# Design review: a minibinder for a Treponema VapC family toxin

The target was a VapC family toxin from a type II toxin-antitoxin system of Treponema sp. Such toxins are typically ribonucleases held in check by a partner antitoxin.

Target sequence: MIILDTHTLLWFLTDSHKLPEDLKKYISQEKNVSISIVSLWEIAIKKNLGKLKIDYTISQLEKLCYEKAVSILPVIPKDLYILETLERIHNDPFDRIIVCQSISNSATIISKDSTIPRYPVSVKWE

Starting binder, 85 residues: GSSSIREEAAEKAEKLAKELREMKENGNKDKAEIAEVAAQFLAYAAMSGAGFTDSSFREGFEMIAYLLDDNDDDLDDFDDDDDDS

The two are predicted to dock like this:
Amino acid sequence: MIILDTHTLLWFLTDSHKLPEDLKKYISQEKNVSISIVSLWEIAIKKNLGKLKIDYTISQLEKLCYEKAVSILPVIPKDLYILETLERIHNDPFDRIIVCQSISNSATIISKDSTIPRYPVSVKWE
Amino acid sequence: GSSSIREEAAEKAEKLAKELREMKENGNKDKAEIAEVAAQFLAYAAMSGAGFTDSSFREGFEMIAYLLDDNDDDLDDFDDDDDDS
């Protein structure tokens, strides 16, 4: 199982050159590709702030996830148990939840972020 | 699920939104501490079944937006503002 962070999701759904071709192939070959619901919330918030300029609505992004076989994970109590004890390494609240869900699901995170690898999680970029 | 579980999550999310507001009002700039509280708010809000535009959590989402605006996040540079050859 793999979990995409928010940047990787957007690059994957839009077939962006910012996502390396080897990672596009890797993600496309995986049987269980997921994101957190909080990634959609991050996108919505940043669009409203004018800090993210994309022409996709949240509904369109959900449809693209379905079309590309990307599952959207809800937050469950197990994730919260991990979050309550998660070390204060990150300044990004969305990434903290994604890390918790990676631990909860024994999933690999696909992320370019240099901070996420400091957690006890498997991270892939390359 | 159960409405009781969702109601408890909503109550916790509302308390955490107040905590975020207090951190702002007190001038707390410890980004890691703020991110910890913000993550808990987001997680409980999500468990409550709330959508992004839910009026019950509007203040909490506005507080997160305020705190993110101060951070100048990399996601701003996502779009293909230049070539996508």

The target's site was mostly helical, with nonpolar patches around W41, I45, L80, L83, P93, F94 and I97, and basic groups at K46, K51, R88 and R96. The binder laid its second and third helices across this surface, and its acidic tail reached toward the target's L10 and W11. All structures and binding effects here were computed, and none was tested experimentally.

Every mutation was in the binder. Each mutant was made from, and compared with, the best design so far, called the parent.

Mutant 1 combined A35F, A39Y, Y44F and D76F. In helix 2, A35 had touched target N91, A39 had sat among target L83, P93, R96 and I97, and Y44 had met target L80. In the tail, D76 had paired with target K51. The binder was predicted to hold the target far less firmly, and the parent stayed. No reliable pose emerged, possibly because aromatic rings could not fit where the alanines had been.

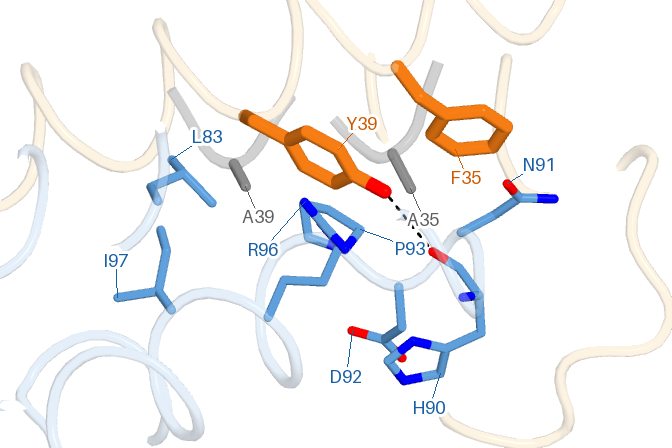
A39Y and A35F near target L83, N91, P93 and R96, with old side chains gray, new ones orange and target residues blue. The close-ups each come from a single predicted structure, whose polar contacts are dashed; the discussion ignores those that don't recur across predictions.

Mutant 2 carried F52I and F78S. F52, in the loop after helix 2, had rested on target A44, I45 and N48, and F78 on target L10, W11, L52 and I54. The pair left an equally good predicted binder and was not kept. I52 stayed in a nonpolar setting against target W41, A44 and I45. S78 found no lasting partner and D76 lost its salt bridge, suggesting that these tail contacts contributed little at this stage.

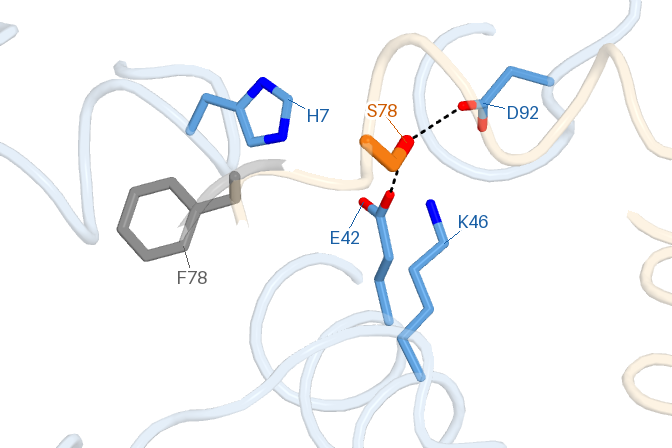
F78S with target H7, E42, K46 and D92, the parent overlaid on the mutant's pose.

Mutant 3 carried L42D and F78M. L42, in helix 2, had nestled among target W41, P93, F94 and I97, while F78 had occupied the patch around target L10 and W11. Predicted binding was greatly reduced, and the mutant was dropped. The complex could not be modeled with confidence. Since mutant 2 had tolerated losing F78, the likelier cause was a carboxylate forced into a hydrophobic pocket.

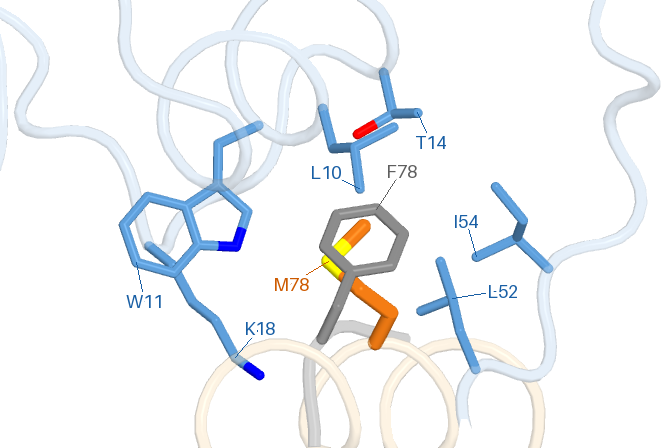
F78M beside target L10, W11, L52 and I54.

Mutant 4 carried E33L and D84W. E33, in helix 2, had lain against target R88, and D84, near the tail's end, against target H17. The computed effect on binding was an improvement, making this the new parent. L33 only grazed target R88 and W84 only grazed target T14, so the contacts did not explain the gain.

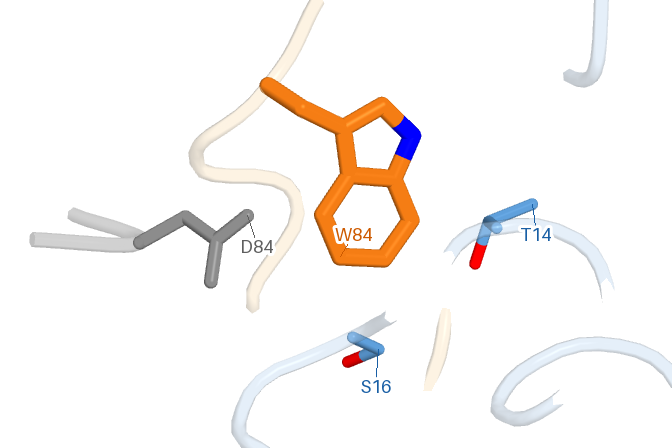
D84W near target T14 and S16, the parent overlaid on the mutant's pose.

Mutant 5 combined A32G, A39M and D76S. A32 had made a backbone hydrogen bond to target N91, A39 had faced target L83, P93, R96 and I97, and D76 had brushed target H7 and K51. The modeled binder held the target less firmly and was set aside. M39 kept the same neighbors, but A38 came away from target P93 and A43 from target L80, and G32 lacked the hydrogen bond. Methionine may have propped the helix off the surface, or glycine may have loosened it.

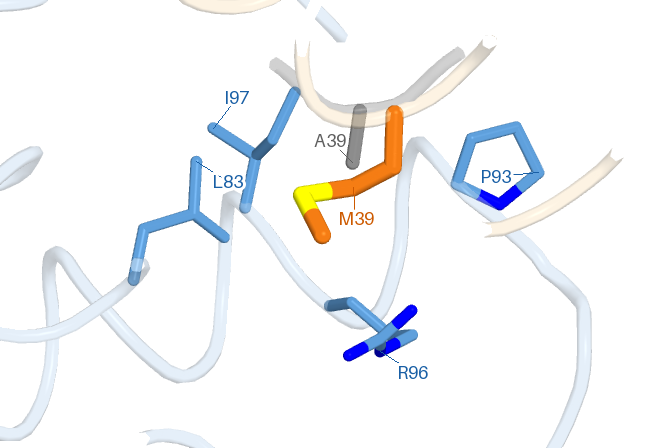
A39M among target L83, P93, R96 and I97.

Mutant 6 carried A39G and D69A. A39 had filled the same niche by target L83 and P93, and D69, in helix 3, had formed a salt bridge with target K51. The result was a much weaker predicted binder, and the parent remained. G39 and A69 scarcely reached their partners, and F78 lost target L10 and L52. Together with mutants 1 and 5, this suggested an alanine-sized space at position 39, although the lost acid could also have mattered.

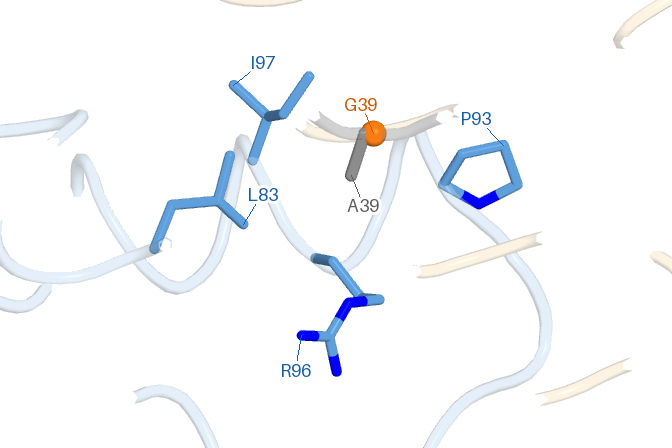
A39G facing target L83, P93, R96 and I97.

Mutant 7 combined A43Y, L75H and D79N. A43, in helix 2, had touched target L80. In the tail, L75 had contacted target T6, H7, E42 and K46, and D79 had hydrogen-bonded to the backbone of target L52 and K53. Modeled binding was reduced, and the mutations were discarded. Y43 reached target V75, I76 and L80 and hydrogen-bonded to the I76 backbone, but the pose shifted and both new tail residues disengaged. The tyrosine may have won its contacts by displacing the helix.

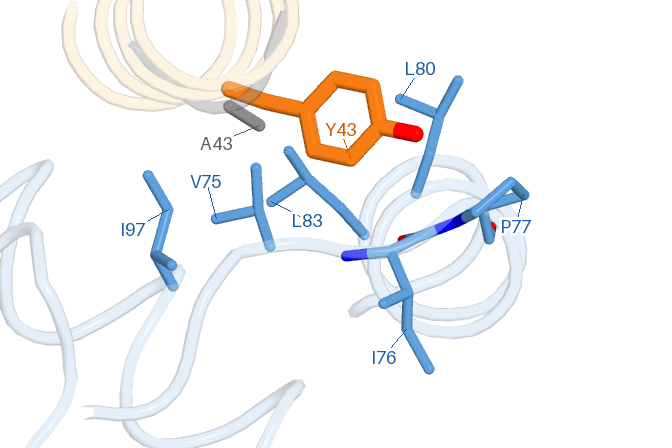
A43Y near target V75, I76, L80 and L83.

Mutant 8 combined K12R, A32L, E36D and D80L. K12, in helix 1, and D80, in the tail, had had no stable partners. A32 had hydrogen-bonded to target N91, and E36 had paired with target R96. The predicted effect was an improvement, and all four were carried forward. L32 lay along target R88, H90 and N91, D36 formed salt bridges with both target R88 and R96, and binder L80 met target T14 and I54. R12 stayed off the interface. The added nonpolar packing and second ion pair were both plausible contributors, though neither was isolated.

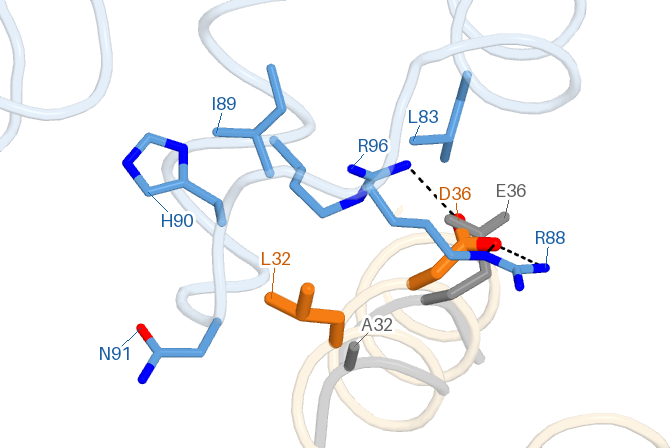
E36D and A32L with target R88, H90, N91 and R96.

Mutant 9 combined L33R, A35M, F61Y and A65L. L33 had grazed target R88 and A35 had touched target N91. In helix 3, F61 had met target W41 and A65 target L49. The binder was expected to hold the target less firmly, so the parent stood. R33 put a positive charge near target R88, M35 lay on target P93, Y61 kept target W41, and L65 added target I45. Charge repulsion or crowding probably outweighed the extra packing.

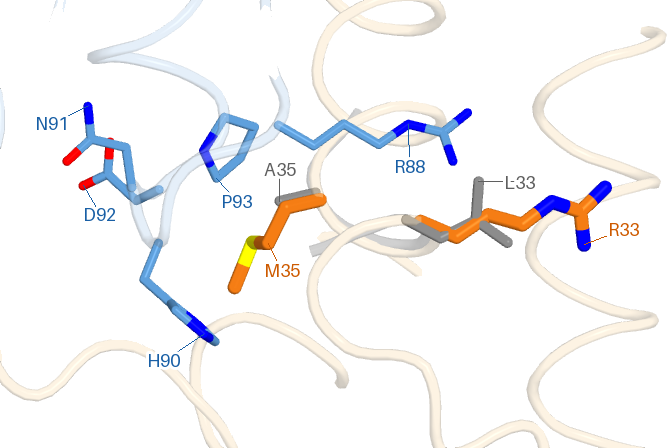
A35M and L33R near target R88, N91 and P93.

Mutant 10 carried M47I and G51K. M47, late in helix 2, had covered target I76, P77 and L80, and G51, in the following loop, had skimmed target W41. They left an equally good binder in the prediction and were not adopted. I47 added target V75, while the new lysine found no partner. L42 and A43 lost some packing, perhaps offsetting any gain.

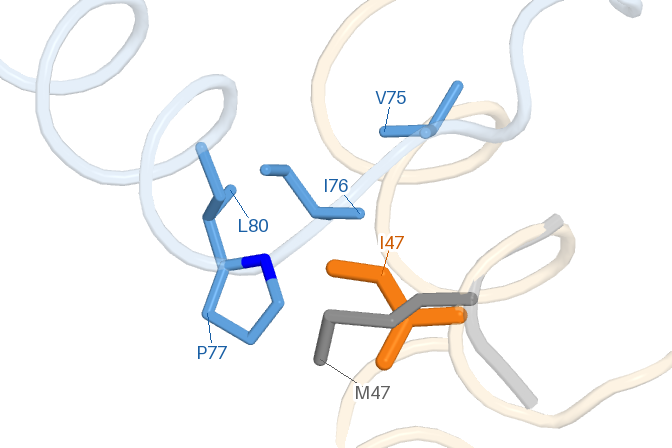
M47I against target V75, I76, P77 and L80.

Mutant 11 combined M47A, F52V and L75N. M47 had covered target I76, P77 and L80, F52 had rested on target W41 and A44, and L75 had contacted target T6, H7, E42 and K46. Predicted binding was enhanced, and this became the parent. A47 touched only target V75, V52 met target W41 and I45, and N75 had no lasting contact. Fewer contacts did not readily explain a gain, though smaller side chains may have let the helices settle more comfortably.

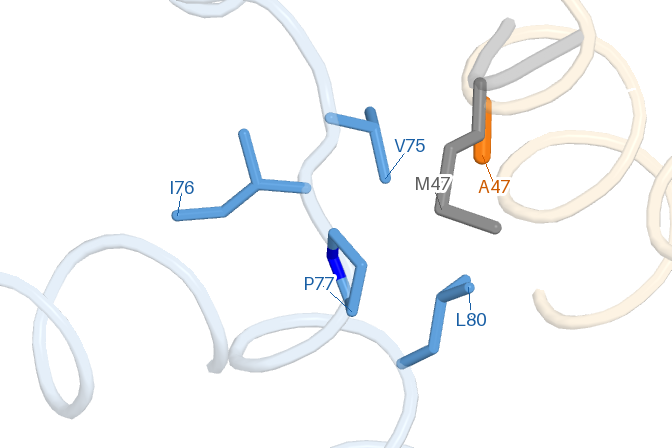
M47A beside target V75, I76, P77 and L80.

Mutant 12 combined A65Y, D69F and D79E. A65 had touched target L49, D69 had paired with target K51, and D79 had brushed target K18. The computed effect was a reduction in binding, and none was kept. Y65 reached target I45 and L49, but V52 and L68 lost I45, and I64 lost target F94. F69 and E79 had no stable partners. As with leucine in mutant 9, bulk at position 65 may have disturbed the seating of helix 3, here compounded by removing an acid from a basic region.

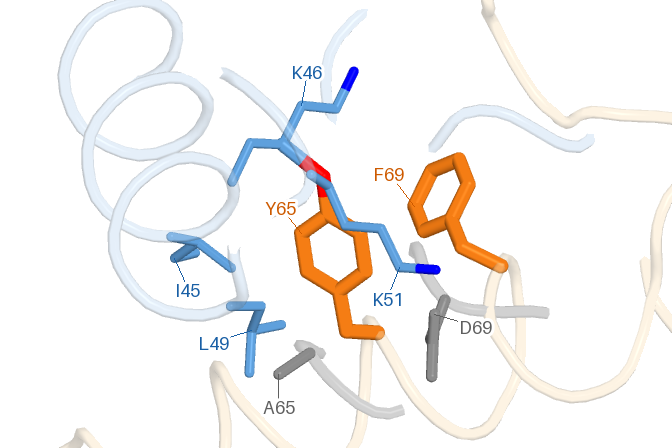
D69F and A65Y near target I45, K46, L49 and K51.

Mutant 13 carried L32F and A46I. L32 had lain along target R88, H90 and N91, and A46, in helix 2, against target W41 and V75. The binder was predicted to hold the target less firmly and was passed over. F32 added target I89, and I46 added target I37 and V38. However, L42 and A45 both lost target W41, and L42 also lost target P93. The branched isoleucine may have wedged the helix away from these central contacts.

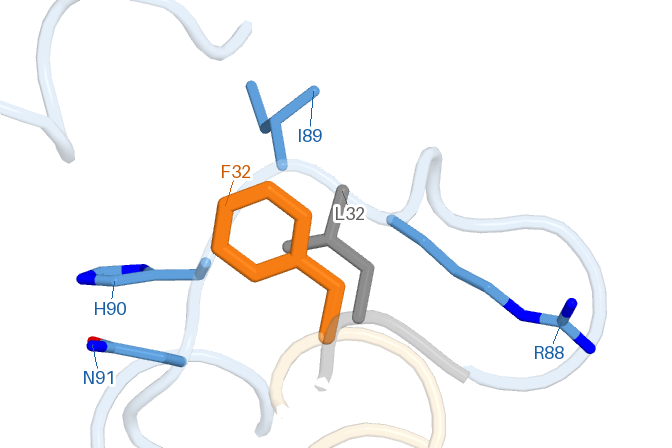
L32F along target R88, I89, H90 and N91.

Mutant 14 combined G51L, N71Q, D79E and D83W. G51 had skimmed target W41, and N71, just past helix 3, had hydrogen-bonded to the backbone of target N91. D79 had brushed target K18, and D83 had been free. The mutant was an equally good modeled binder, and the parent was retained. Q71 lost the hydrogen bond, W83 met target S16, and L51 and E79 remained marginal. These peripheral changes either mattered little or canceled out.

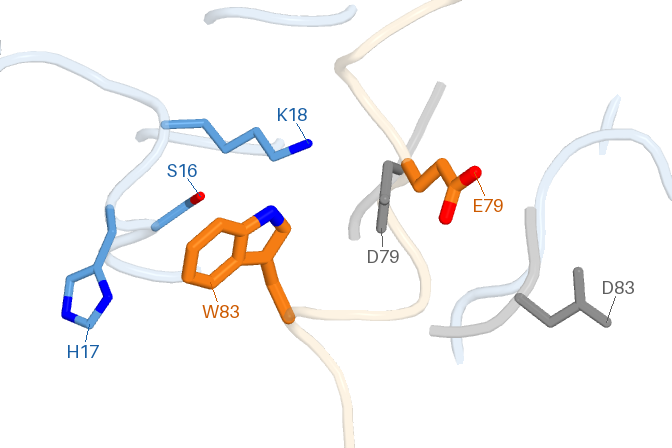
D83W and D79E near target S16, H17 and K18, the parent overlaid on the mutant's pose.

Mutant 15 carried A35R and Y44K. A35 had touched target N91, while Y44 had rested on target L80 and hydrogen-bonded to target E84. Binding was predicted to be sharply reduced, and both were rejected. There was no dependable pose to inspect. Arginine may have been too large and too positive near target R88 and R96, and lysine would have lacked the tyrosine's flat packing surface.

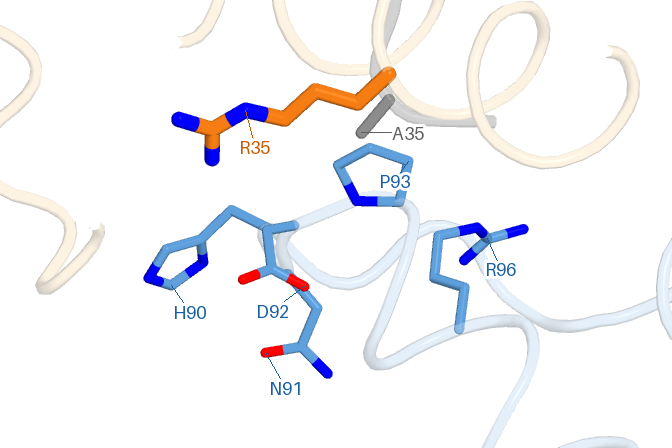
A35R near target H90, N91, D92, P93 and R96.

Mutant 16 carried L42Q and I64E. L42 had sat among target W41, P93, F94 and I97, and I64, in helix 3, had also leaned on F94. The modeled effect was a large reduction, leaving the parent in place. No credible complex formed. Echoing mutant 3, this suggested that polar groups were poorly tolerated around target F94, where they would shed water without gaining partners.

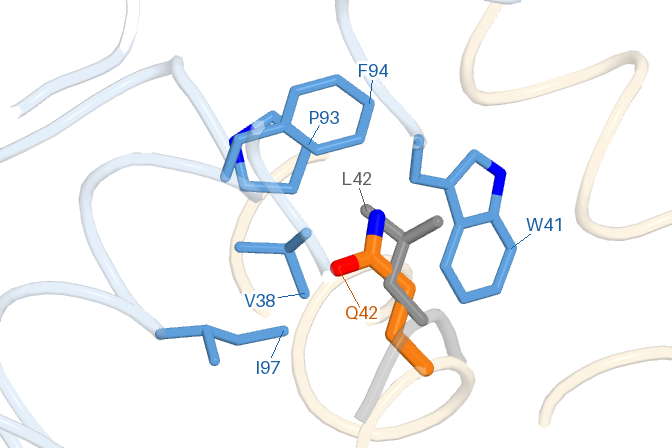
L42Q among target W41, P93, F94 and I97.

Mutant 17 combined A35M, A38S and Y44E. A35 had touched target N91, A38 target P93, and Y44 target L80 and E84. The binder was predicted to hold the target far less firmly and was dropped. Its placement was unresolved. A35M had allowed a pose in mutant 9, so suspicion fell more on the serine facing a proline, or on a glutamate that could repel target E84.

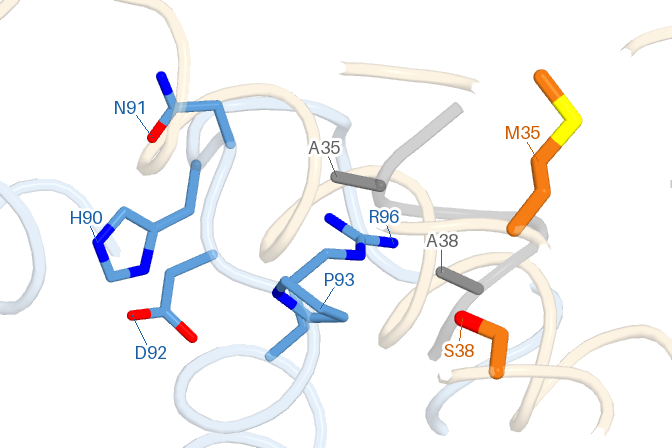
A35M and A38S near target N91, D92 and P93, the mutant overlaid on the parent's pose.

Mutant 18 combined A47Q, L68M and F78M. A47 had touched target V75, and L68, in helix 3, target I45, K46 and F94. F78 had lain against target H7, L10, W11 and L52. These left a weaker predicted binder and were not carried forward. Q47 moved onto target P77 and L80, M68 kept its neighbors and added a backbone hydrogen bond to target K51, and M78 disengaged. An amide on a nonpolar patch was one plausible cost. Losing F78 was another, though mutant 2 had tolerated that in a different background.

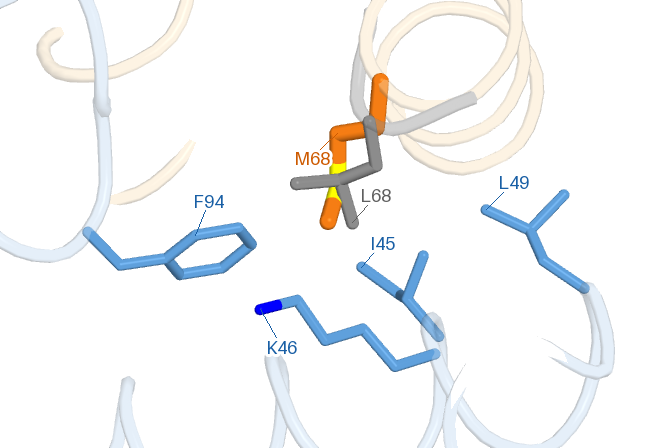
L68M with target I45, K46, L49 and F94.

Mutant 19 combined I64V, D69E, D79S and W84D. I64 had leaned on target F94, D69 had paired with target K51, D79 had brushed target K18, and W84 no longer had a partner. Predicted binding was maintained, and the parent stayed. V64 kept target F94, E69 traded the salt bridge for contact with target L49, and positions 79 and 84 remained largely idle. That particular salt bridge therefore seemed dispensable, at least with an acid still present.

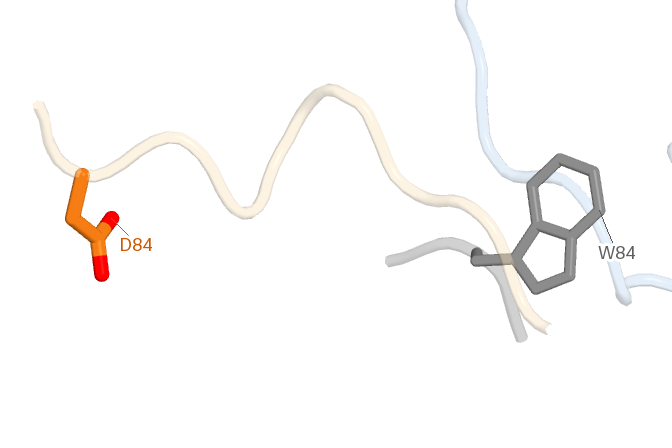
W84D with no target residue close enough to draw, the parent overlaid on the mutant's pose.

The best design was mutant 11, which carried K12R, A32L, E33L, E36D, M47A, F52V, L75N, D80L and D84W. It was predicted to bind far better than the starting design, with a confidently modeled interface.

Final sequence: GSSSIREEAAERAEKLAKELREMKENGNKDKLLIADVAAQFLAYAAASGAGVTDSSFREGFEMIAYLLDDNDDDNDDFDLDDDWS

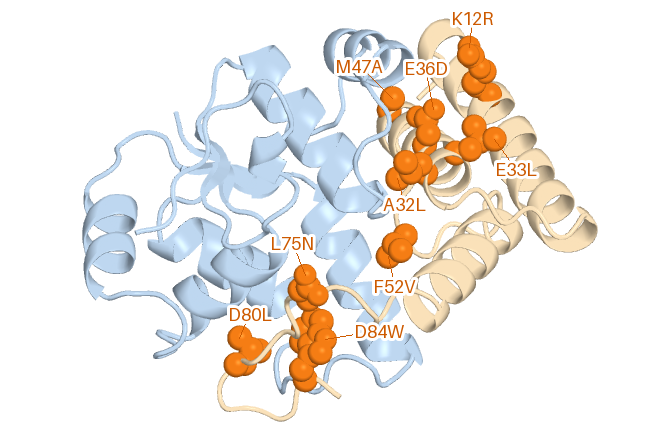
The final complex, with the target pale blue, the binder pale orange and side chains that differ from the start as orange spheres.

Because every mutant changed several positions, the preferences that emerged were inferences. The predictions favored a close-fitting helix 2, with alanines at binder positions 35, 38, 39, 43, 46 and 47, and leucine at 42 in the pocket of target W41, P93, F94 and I97. Around that core they favored L32 along target R88 to N91, D36 between target R88 and R96, and Y44 against target L80 and E84. Elsewhere on the binder, they favored nonpolar residues at 52, 61, 64 and 68, alanine at 65 and an acid at 69. The tail was more forgiving, although the best design kept F78 and L80 on the patch around target L10.

The predictions disfavored polar groups at 42 or 64, glycine at 39, added positive charge near target R88, and bulky replacements for the interface alanines. Larger side chains there often gained contacts of their own while their neighbors lost theirs.